A lone tryptophan sat among phenylalanine and tyrosine rings in the binding site on the target, a cold-shock protein from Nocardia (possibly one domain of it). These rings lay on strands, with polar loops making up much of the remaining site. The binder was an antibody Fv.

Target sequence: MPATAGEWRHGTVAWFNTEKGFGYLEPDDRTSPVFVDFRAIDTRGYKTLRPGQAVVFTTTITDRGPEAATVRPYPRPGTSGR

Starting design: VH: QVQLQESGPGLVKPSETLSLTCTVSGFSDDIYSDHWVRQAPGKGLEWLGVIYPGGTTRYNTPFTSRLTISVDTSKNQFSLKLSSVTAADTAVYYCARGDFVSIDHWGQGTLVTVSS VL: EIVLTQSPDFQSVTPKEKVTITCRASQSVSTYLHWYQQKPDQSPKLLIKHASTLESGIPSRFSGSGSGTDFTLTINSLEAEDAATYYCQQSYRYPYTFGQGTKLEIK

Modelled complex:
């Protein structure tokens, strides 16, 4: 998969600092971690993520490495809105 | 200026645990990856593993049962323990720090010899 | 595991000549391919990150190109101080891997 493609990918949140608003995603395909800034979080409310949370995301390449362009929480059945 | 310094014993007996510590100074960013890489005499570079600020680790496949990388953020240190060593583990061990793309800061390396 | 194969393993080169070193990945690594220089008894030094981005402080005679599986490190007008071993390294997928190295010597 090209690093510049806007294709949606599955992953989980490895770590997220809620005070500073950034963290890392672990892609399901076992590629390298992807940096996420809170501004990339595509939710309606407060933009935060939790470790272990399932997500879908798109990736772009920056001079610092791979970064999420858009991240959406991926609700589990029966846990929507929690 | 970012500086990394390896410390630990240069001689380890076979079957014992190789233990090294890397002290990092001059770094203020919360986003980094900390790596161990080794180089057997006359050979190429071999990536051993990485640890991230949250404690997540990834190890190279041959080392998953013997390698532990840990961090002590209060001391700006990260450590390597490699159990059950043999002569094949004799190498120069480098600690290194990168961002999420490349490894851009390297320690000077420390030779560890596994010998009776 | 992604295997990186460098070519050549060894090259003896006349000063001022152009040198090209290649790195081929066994599967795509996108642009997550980096080049290091290691002089005798020294730590590796990052030259090129992200396939083509020159690291700060590295002379402009060094350049990198490629994406996917085929990558090239070029030294335009080789200097005597460039005698070293060069490694490519991928950070696309765990485990991270290095190429076997290319040793350059000056004639």
């Amino acid at each position: 998969m090209p690093a510049t493609a806007g294709e949606w990918r599955h992953g989980t949140v490895a770590w997220f600092n809620t005070e500073k608003g950034f963290g890392y995603l672990e892609p399901d395909d076992r590629t390298s971690p992807v940096f996420v800034d809170f501004r990339a979080i595509d939710t309606r409310g407060y933009k935060t993520l939790r470790p272990g949370q399932a997500v879908v995301f798109t990736t772009t390449i920056t001079d610092r490495g791979p970064e999420a362009a858009t991240v959406r929480p991926y609700p589990r059945p029966g846990t929507s809105g929690r | 200026q970012v500086q990394l310094q390896e410390s630990g014993p240069g001689l380890v007996k076979p079957s014992e645990t190789l233990s090294l510590t890397c002290t990092v100074s001059g770094f203020s960013d919360d986003i980094y990856s900390d790596h161990w890489v080794r180089q057997a005499p006359g050979k190429g570079l071999e990536w051993l593993g990485v640890i991230y600020p949250g404690g997540t680790t990834r190890y190279n496949t041959p080392f998953t049962s013997r390698l532990t990388i840990s961090v002590d953020t209060s001391k700006n240190q990260f450590s390597l323990k490699l159990s059950s060593v043999t002569a094949a583990d004799t190498a120069v061990y480098y600690c290194a720090r990168g961002d999420f793309v490349s490894i851009d800061h390297w320690g000077q390396g420390t030779l560890v010899t596994v010998s009776s | 595991e992604i295997v990186l194969t460098q070519s050549p393993d060894f090259q003896s080169v006349t000063p001022k000549e152009k040198v090209t070193i290649t790195c081929r990945a066994s599967q795509s690594v996108s642009t997550y391919l980096h080049w290091y220089q290691q002089k005798p008894d020294q730590s590796p030094k990052l030259l090129i990150k992200h396939a083509s981005t020159l690291e700060s402080g590295i002379p402009s005679r060094f350049s990198g190109s490629g994406s996917g599986t085929d990558f090239t490190l070029t030294i335009n007008s080789l200097e005597a101080e460039d005698a070293a071993t060069y490694y490519c390294q991928q950070s696309y997928r765990y485990p991270y891997t290095f190429g076997q190295g290319t040793k350059l010597e000056i004639k």

Binder residues carry the label HC (heavy chain) or LC (light chain) and are numbered sequentially along each chain; unlabelled residues belong to the target. Each design was built from and compared with the reference, the best design so far. All structures and outcomes were computed, and none was checked by experiment.

## Design 1: HC position 100

The first swap was F to R at HC position 100, in CDR-H3, where phenylalanine rested against Y24 and F35. It was predicted to be neutral, and the start remained the reference. Arginine kept F35 and formed a salt bridge with E67, a gain perhaps cancelled by leaving Y24 and approaching the positively charged R64.

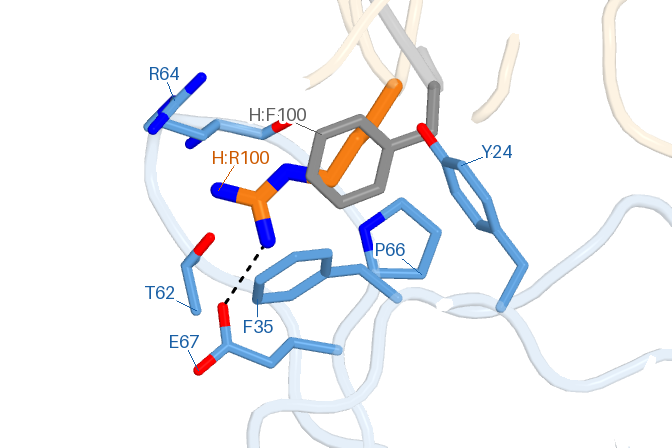
F (gray) to R (orange) at HC position 100, with target residues including Y24, F35, R64 and E67 in blue. These views use one predicted model apiece and draw its polar contacts as dashes; the description keeps to bonds found in a majority of the models.

## Design 2: HC position 53

In CDR-H2, P to V at HC position 53 replaced a proline that had no lasting contact with the target. The design ranked higher and became the reference. Valine lay against W15 and Y24, and its backbone hydrogen-bonded to Y24. Both the nonpolar contact and the backbone NH, which proline lacks, may have helped.

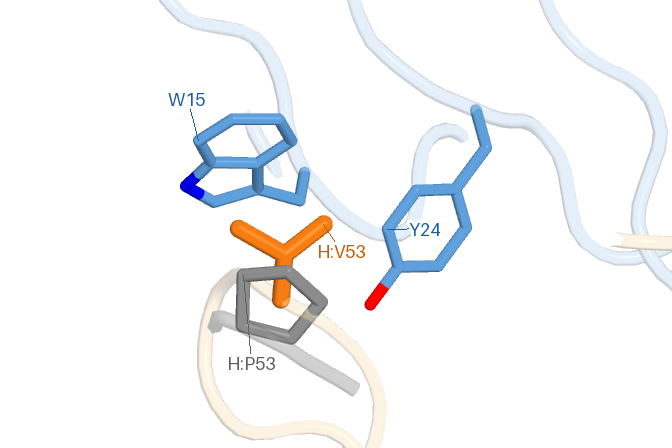
P to V at HC position 53, with W15 and Y24.

## Design 3: HC position 30

HC D30, in CDR-H1, touched K20 and F22 and formed a salt bridge with the lysine. Swapping D to G at position 30 left the ranking about level, and the reference stood. Glycine only grazed F22, suggesting that the salt bridge contributed little overall.

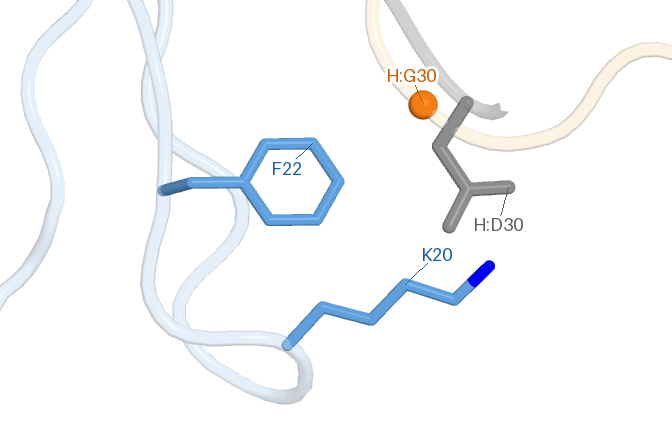
D to G at HC position 30, beside K20 and F22.

## Design 4: HC position 30

The same partner of K20 and F22 was enlarged, D to W at HC position 30. The predicted effect was neutral, so aspartate stayed. Tryptophan touched both residues without the charge pair, and its extra bulk apparently earned nothing.

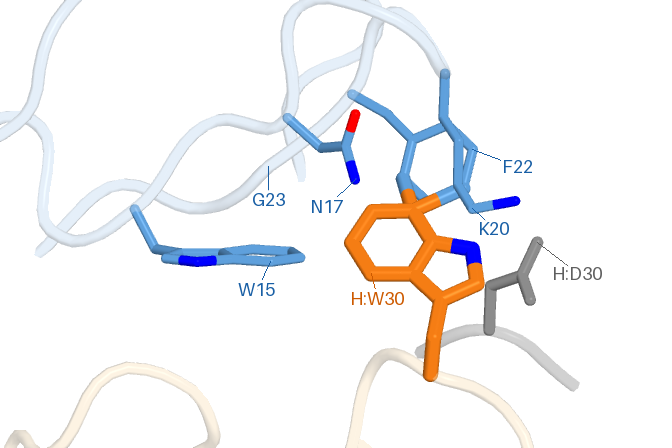
D to W at HC position 30, with W15, K20 and F22.

## Design 5: HC position 52

Y to L at HC position 52 removed a CDR-H2 ring that leaned on Y24 and P33. The design ranked alongside the reference and was not kept. Leucine reached the same residues, so nonpolar surface seemed sufficient here.

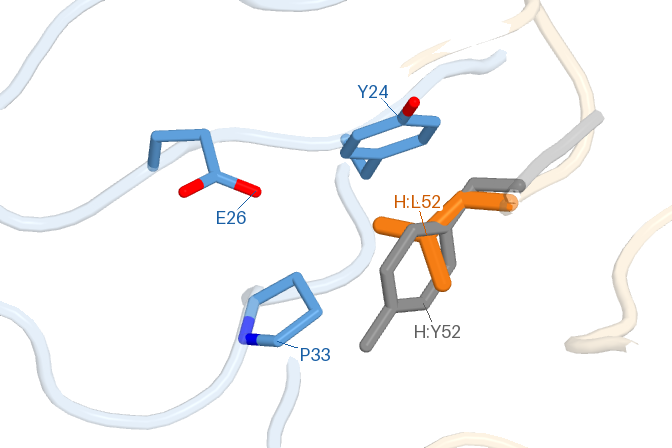
Y to L at HC position 52, near Y24, E26 and P33.

## Design 6: HC position 53

V to D at HC position 53 put a charge where valine had met W15 and Y24. This was predicted to destabilize the complex, and valine was retained. Aspartate kept W15 and the backbone hydrogen bond but no longer nestled against Y24, while HC D30 lost its salt bridge and F22 contact. Stripping water from a carboxylate beside aromatic rings was probably costly.

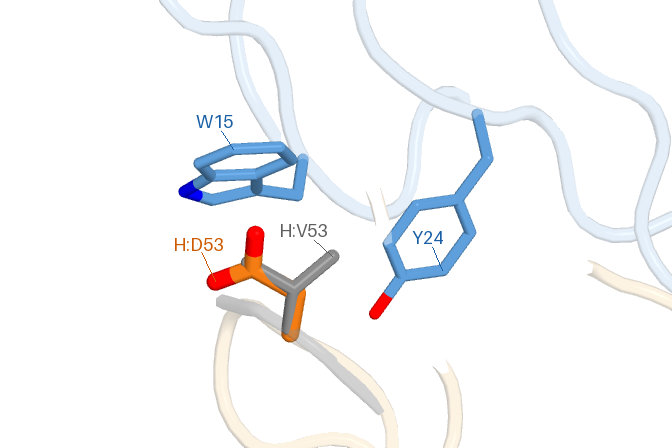
V to D at HC position 53, with W15 and Y24.

## Design 7: HC position 100

The ring against Y24 and F35 gave way to a smaller side chain, F to L at HC position 100. The predicted effect was positive, and leucine joined HC V53 in the new reference. It held both contacts and added P33, while neighbouring HC V101 reached P66. A flexible aliphatic group may have fitted this patch more closely than a flat ring.

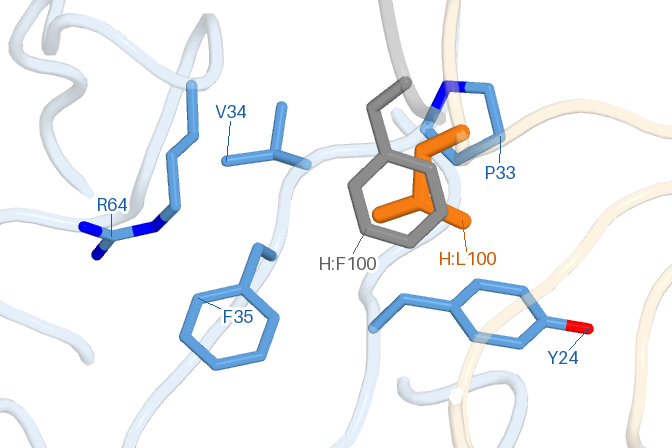
F to L at HC position 100, among Y24, P33 and F35.

## Design 8: HC position 100

L to Y at HC position 100 replaced the leucine spanning Y24, P33 and F35. The design ranked far lower and was dropped. Tyrosine lost P33, extended to R64, G65 and P66, and hydrogen-bonded to E67. Meanwhile HC I31 traded W15 and G23 for Y24, and HC V53 lost its backbone hydrogen bond. The long ring seemingly gained its contacts by disturbing other loops.

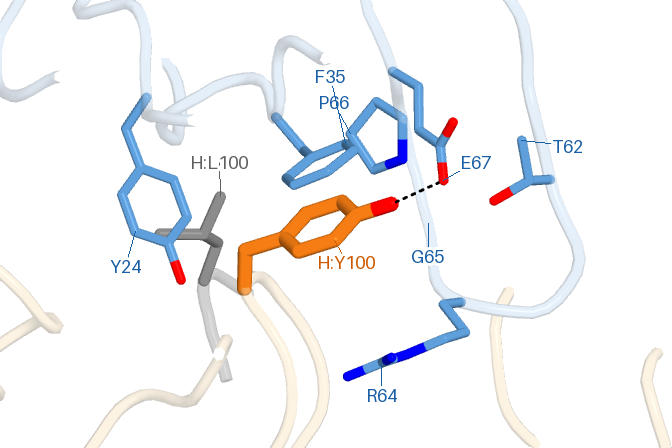
L to Y at HC position 100, with Y24, F35 and R64 through E67.

## Design 9: HC position 31

In CDR-H1, HC I31 touched W15, F22, G23 and F35. The swap of I to F at position 31 was predicted to be deleterious, so isoleucine stayed. Phenylalanine met only Y24, which HC L100 no longer touched. The ring was probably too large for the space isoleucine had filled.

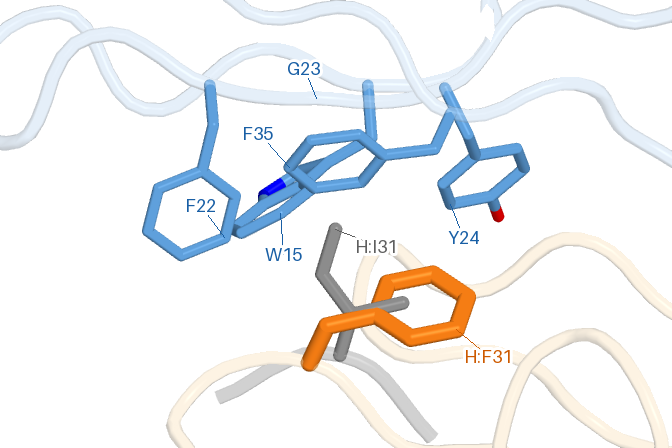
I to F at HC position 31, with W15, F22, G23, Y24 and F35.

## Design 10: HC position 100

L to I at HC position 100 altered only the branching of the side chain against Y24, P33 and F35. The predicted effect was negative, and the reference held. Isoleucine kept Y24 and P33 but missed F35, suggesting that shape mattered even at constant size.

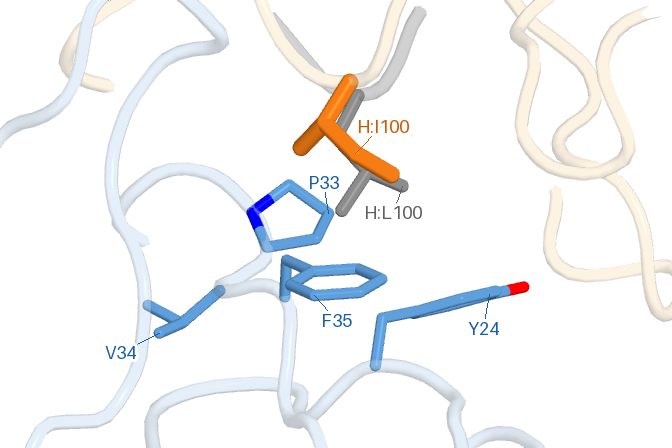
L to I at HC position 100, near Y24, P33 and F35.

## Design 11: LC position 96

In CDR-L3, Y to S at LC position 96 removed a tyrosine hydrogen-bonded to S32. The ranking hardly moved, and the swap was set aside. Serine made no persistent contact, and LC S91 also lost its backbone hydrogen bond to S32. Water may have compensated for these polar partners.

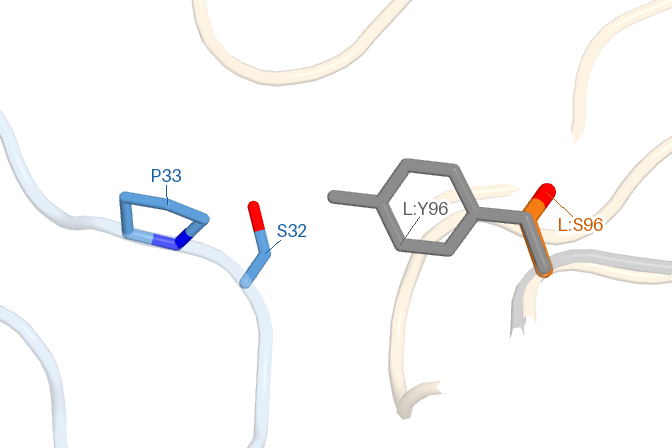
Y to S at LC position 96, with S32 and P33.

## Design 12: HC positions 53 and 100

Two HC swaps came together: V to H at position 53, where valine touched W15 and bonded to Y24, and L to I at position 100, where leucine touched Y24, P33 and F35. The pair was predicted to destabilize the complex greatly and was discarded. Histidine preserved valine's contacts, while isoleucine again missed F35. Since isoleucine alone had cost less, histidine probably added to the penalty, though the contacts did not show how.

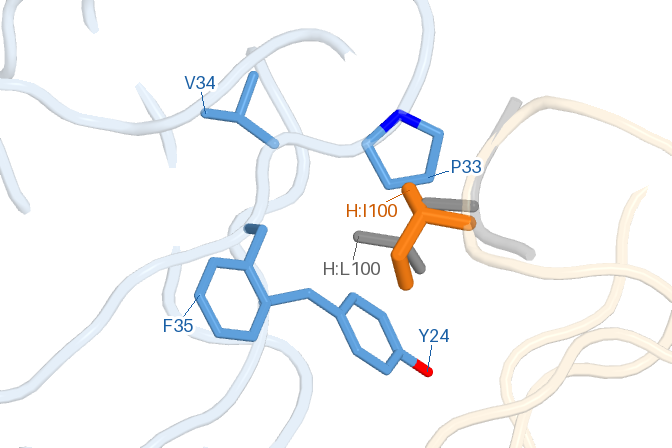
L to I at HC position 100 in the double swap, with Y24, P33 and F35.

## Design 13: LC position 92

LC Y92, in CDR-L3, lay against T31 and shared a backbone-to-backbone hydrogen bond with S32. Y to F at position 92 was predicted to be neutral and was not adopted. Both interactions survived, so the hydroxyl appeared dispensable.

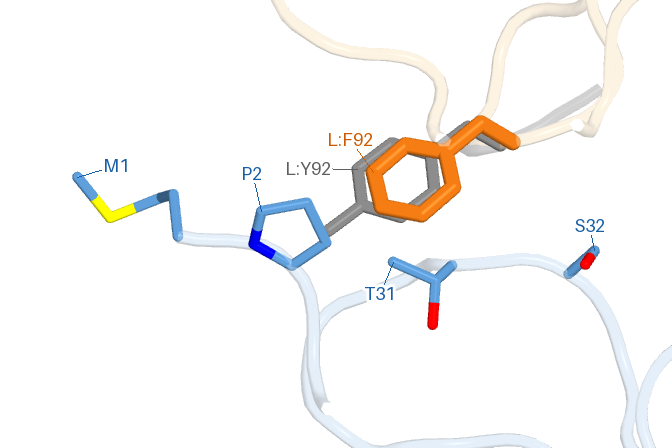
Y to F at LC position 92, beside T31 and S32.

## Design 14: HC positions 30 and 53

D to Q at HC position 30 was combined with V to Y at HC position 53; aspartate had engaged K20 and F22, and valine W15 and Y24. The predicted effect was strongly negative, and neither was kept. Glutamine had no stable contact, whereas tyrosine retained valine's. The earlier tolerance at HC position 30 cast suspicion on the bulky tyrosine, but neither swap was tried alone.

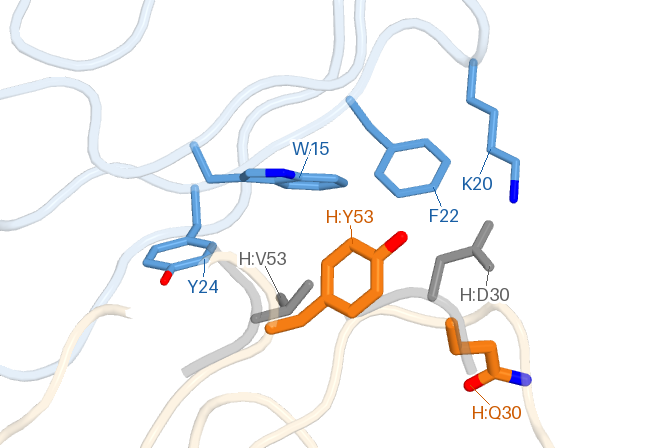
D to Q at HC position 30 and V to Y at HC position 53, with W15, K20, F22 and Y24.

## Design 15: LC position 93

R to H at LC position 93 replaced a CDR-L3 arginine hydrogen-bonded to the D29 backbone. This design ranked about even with the reference, which stayed in place. Histidine kept that bond and added contact with R30, to no apparent advantage.

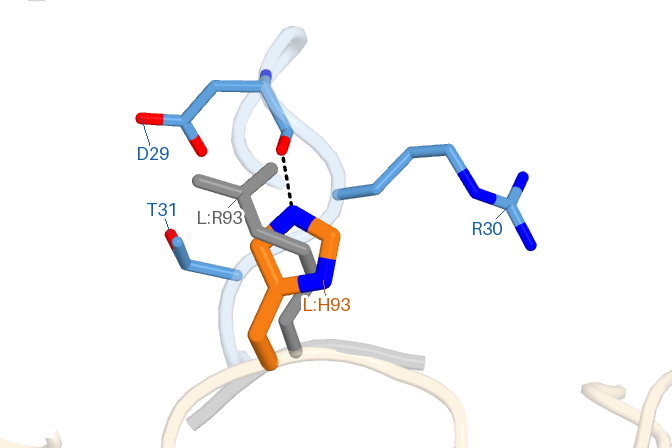
R to H at LC position 93, with D29, R30 and T31.

## Design 16: LC position 94

Next along the loop, LC Y94 hydrogen-bonded to R30, backbone to backbone. Y to F at position 94 had little predicted effect and was not carried forward. Phenylalanine touched P33 and maintained the bond, which presumably did not depend on the hydroxyl.

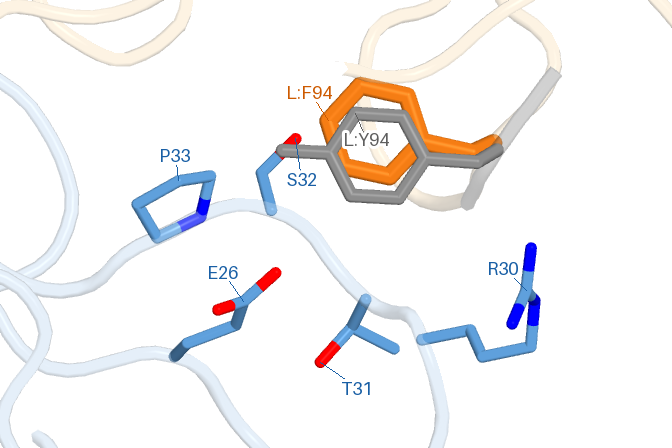
Y to F at LC position 94, near E26, R30 and P33.

## Design 17: HC position 56 and LC position 32

T to V at HC position 56, in CDR-H2, accompanied Y to L at LC position 32, in CDR-L1. Threonine had hydrogen-bonded to Y24 and touched E26, while tyrosine had rested on P66. Together the swaps were predicted to be beneficial, and both entered the reference. Valine lay against Y24 and E26, leucine kept P66, and LC Y96 lost its bond to S32. Closer nonpolar fit was a plausible reason, but neither swap could be credited separately.

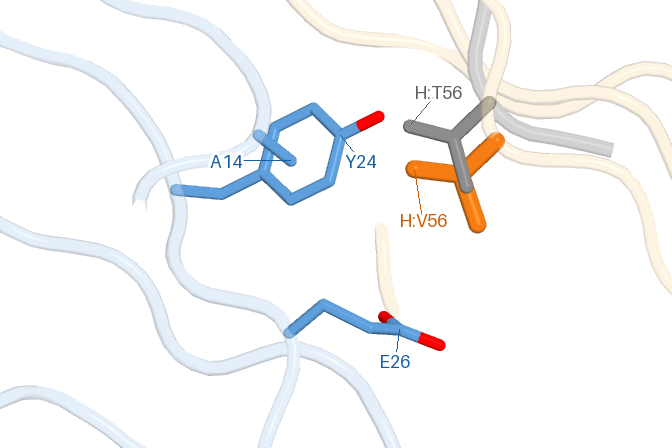
T to V at HC position 56, with A14, Y24 and E26.

## What the predictions favored

Design 17 was the best overall and ranked far higher than the start. It carried HC V53, HC V56, HC L100 and LC L32.

Final design: VH: QVQLQESGPGLVKPSETLSLTCTVSGFSDDIYSDHWVRQAPGKGLEWLGVIYVGGVTRYNTPFTSRLTISVDTSKNQFSLKLSSVTAADTAVYYCARGDLVSIDHWGQGTLVTVSS VL: EIVLTQSPDFQSVTPKEKVTITCRASQSVSTLLHWYQQKPDQSPKLLIKHASTLESGIPSRFSGSGSGTDFTLTINSLEAEDAATYYCQQSYRYPYTFGQGTKLEIK

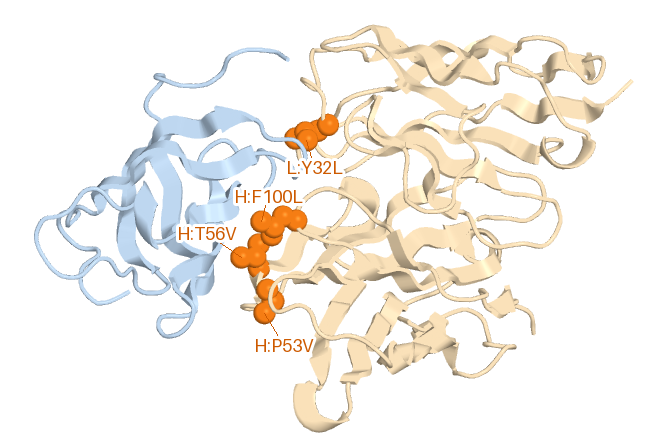
The whole final complex, with the target pale blue, the binder pale orange and the side chains that differ from the start as orange spheres.

The predictions favored compact aliphatic side chains against this target's aromatic strands. The positions that appeared to carry the interface were HC 31, with isoleucine against W15, F22, G23 and F35; HC 53, with valine on W15 and its backbone bonded to Y24; and HC 100, with leucine across Y24, P33 and F35. Valine at HC 56 and leucine at LC 32 were favored as a pair.

Other positions were more permissive. HC 30 accepted glycine or tryptophan, and HC 52 accepted leucine. CDR-L3, which met the loop from D29 to S32 largely through hydrogen bonds involving backbone atoms, tolerated each swap tried.

For predicted binding, the things to avoid were phenylalanine at HC 31, aromatic rings, arginine or isoleucine at HC 100, and proline, aspartate and probably aromatic rings at HC 53. On this surface, a close nonpolar fit seemed to count for more than added bulk or an extra salt bridge.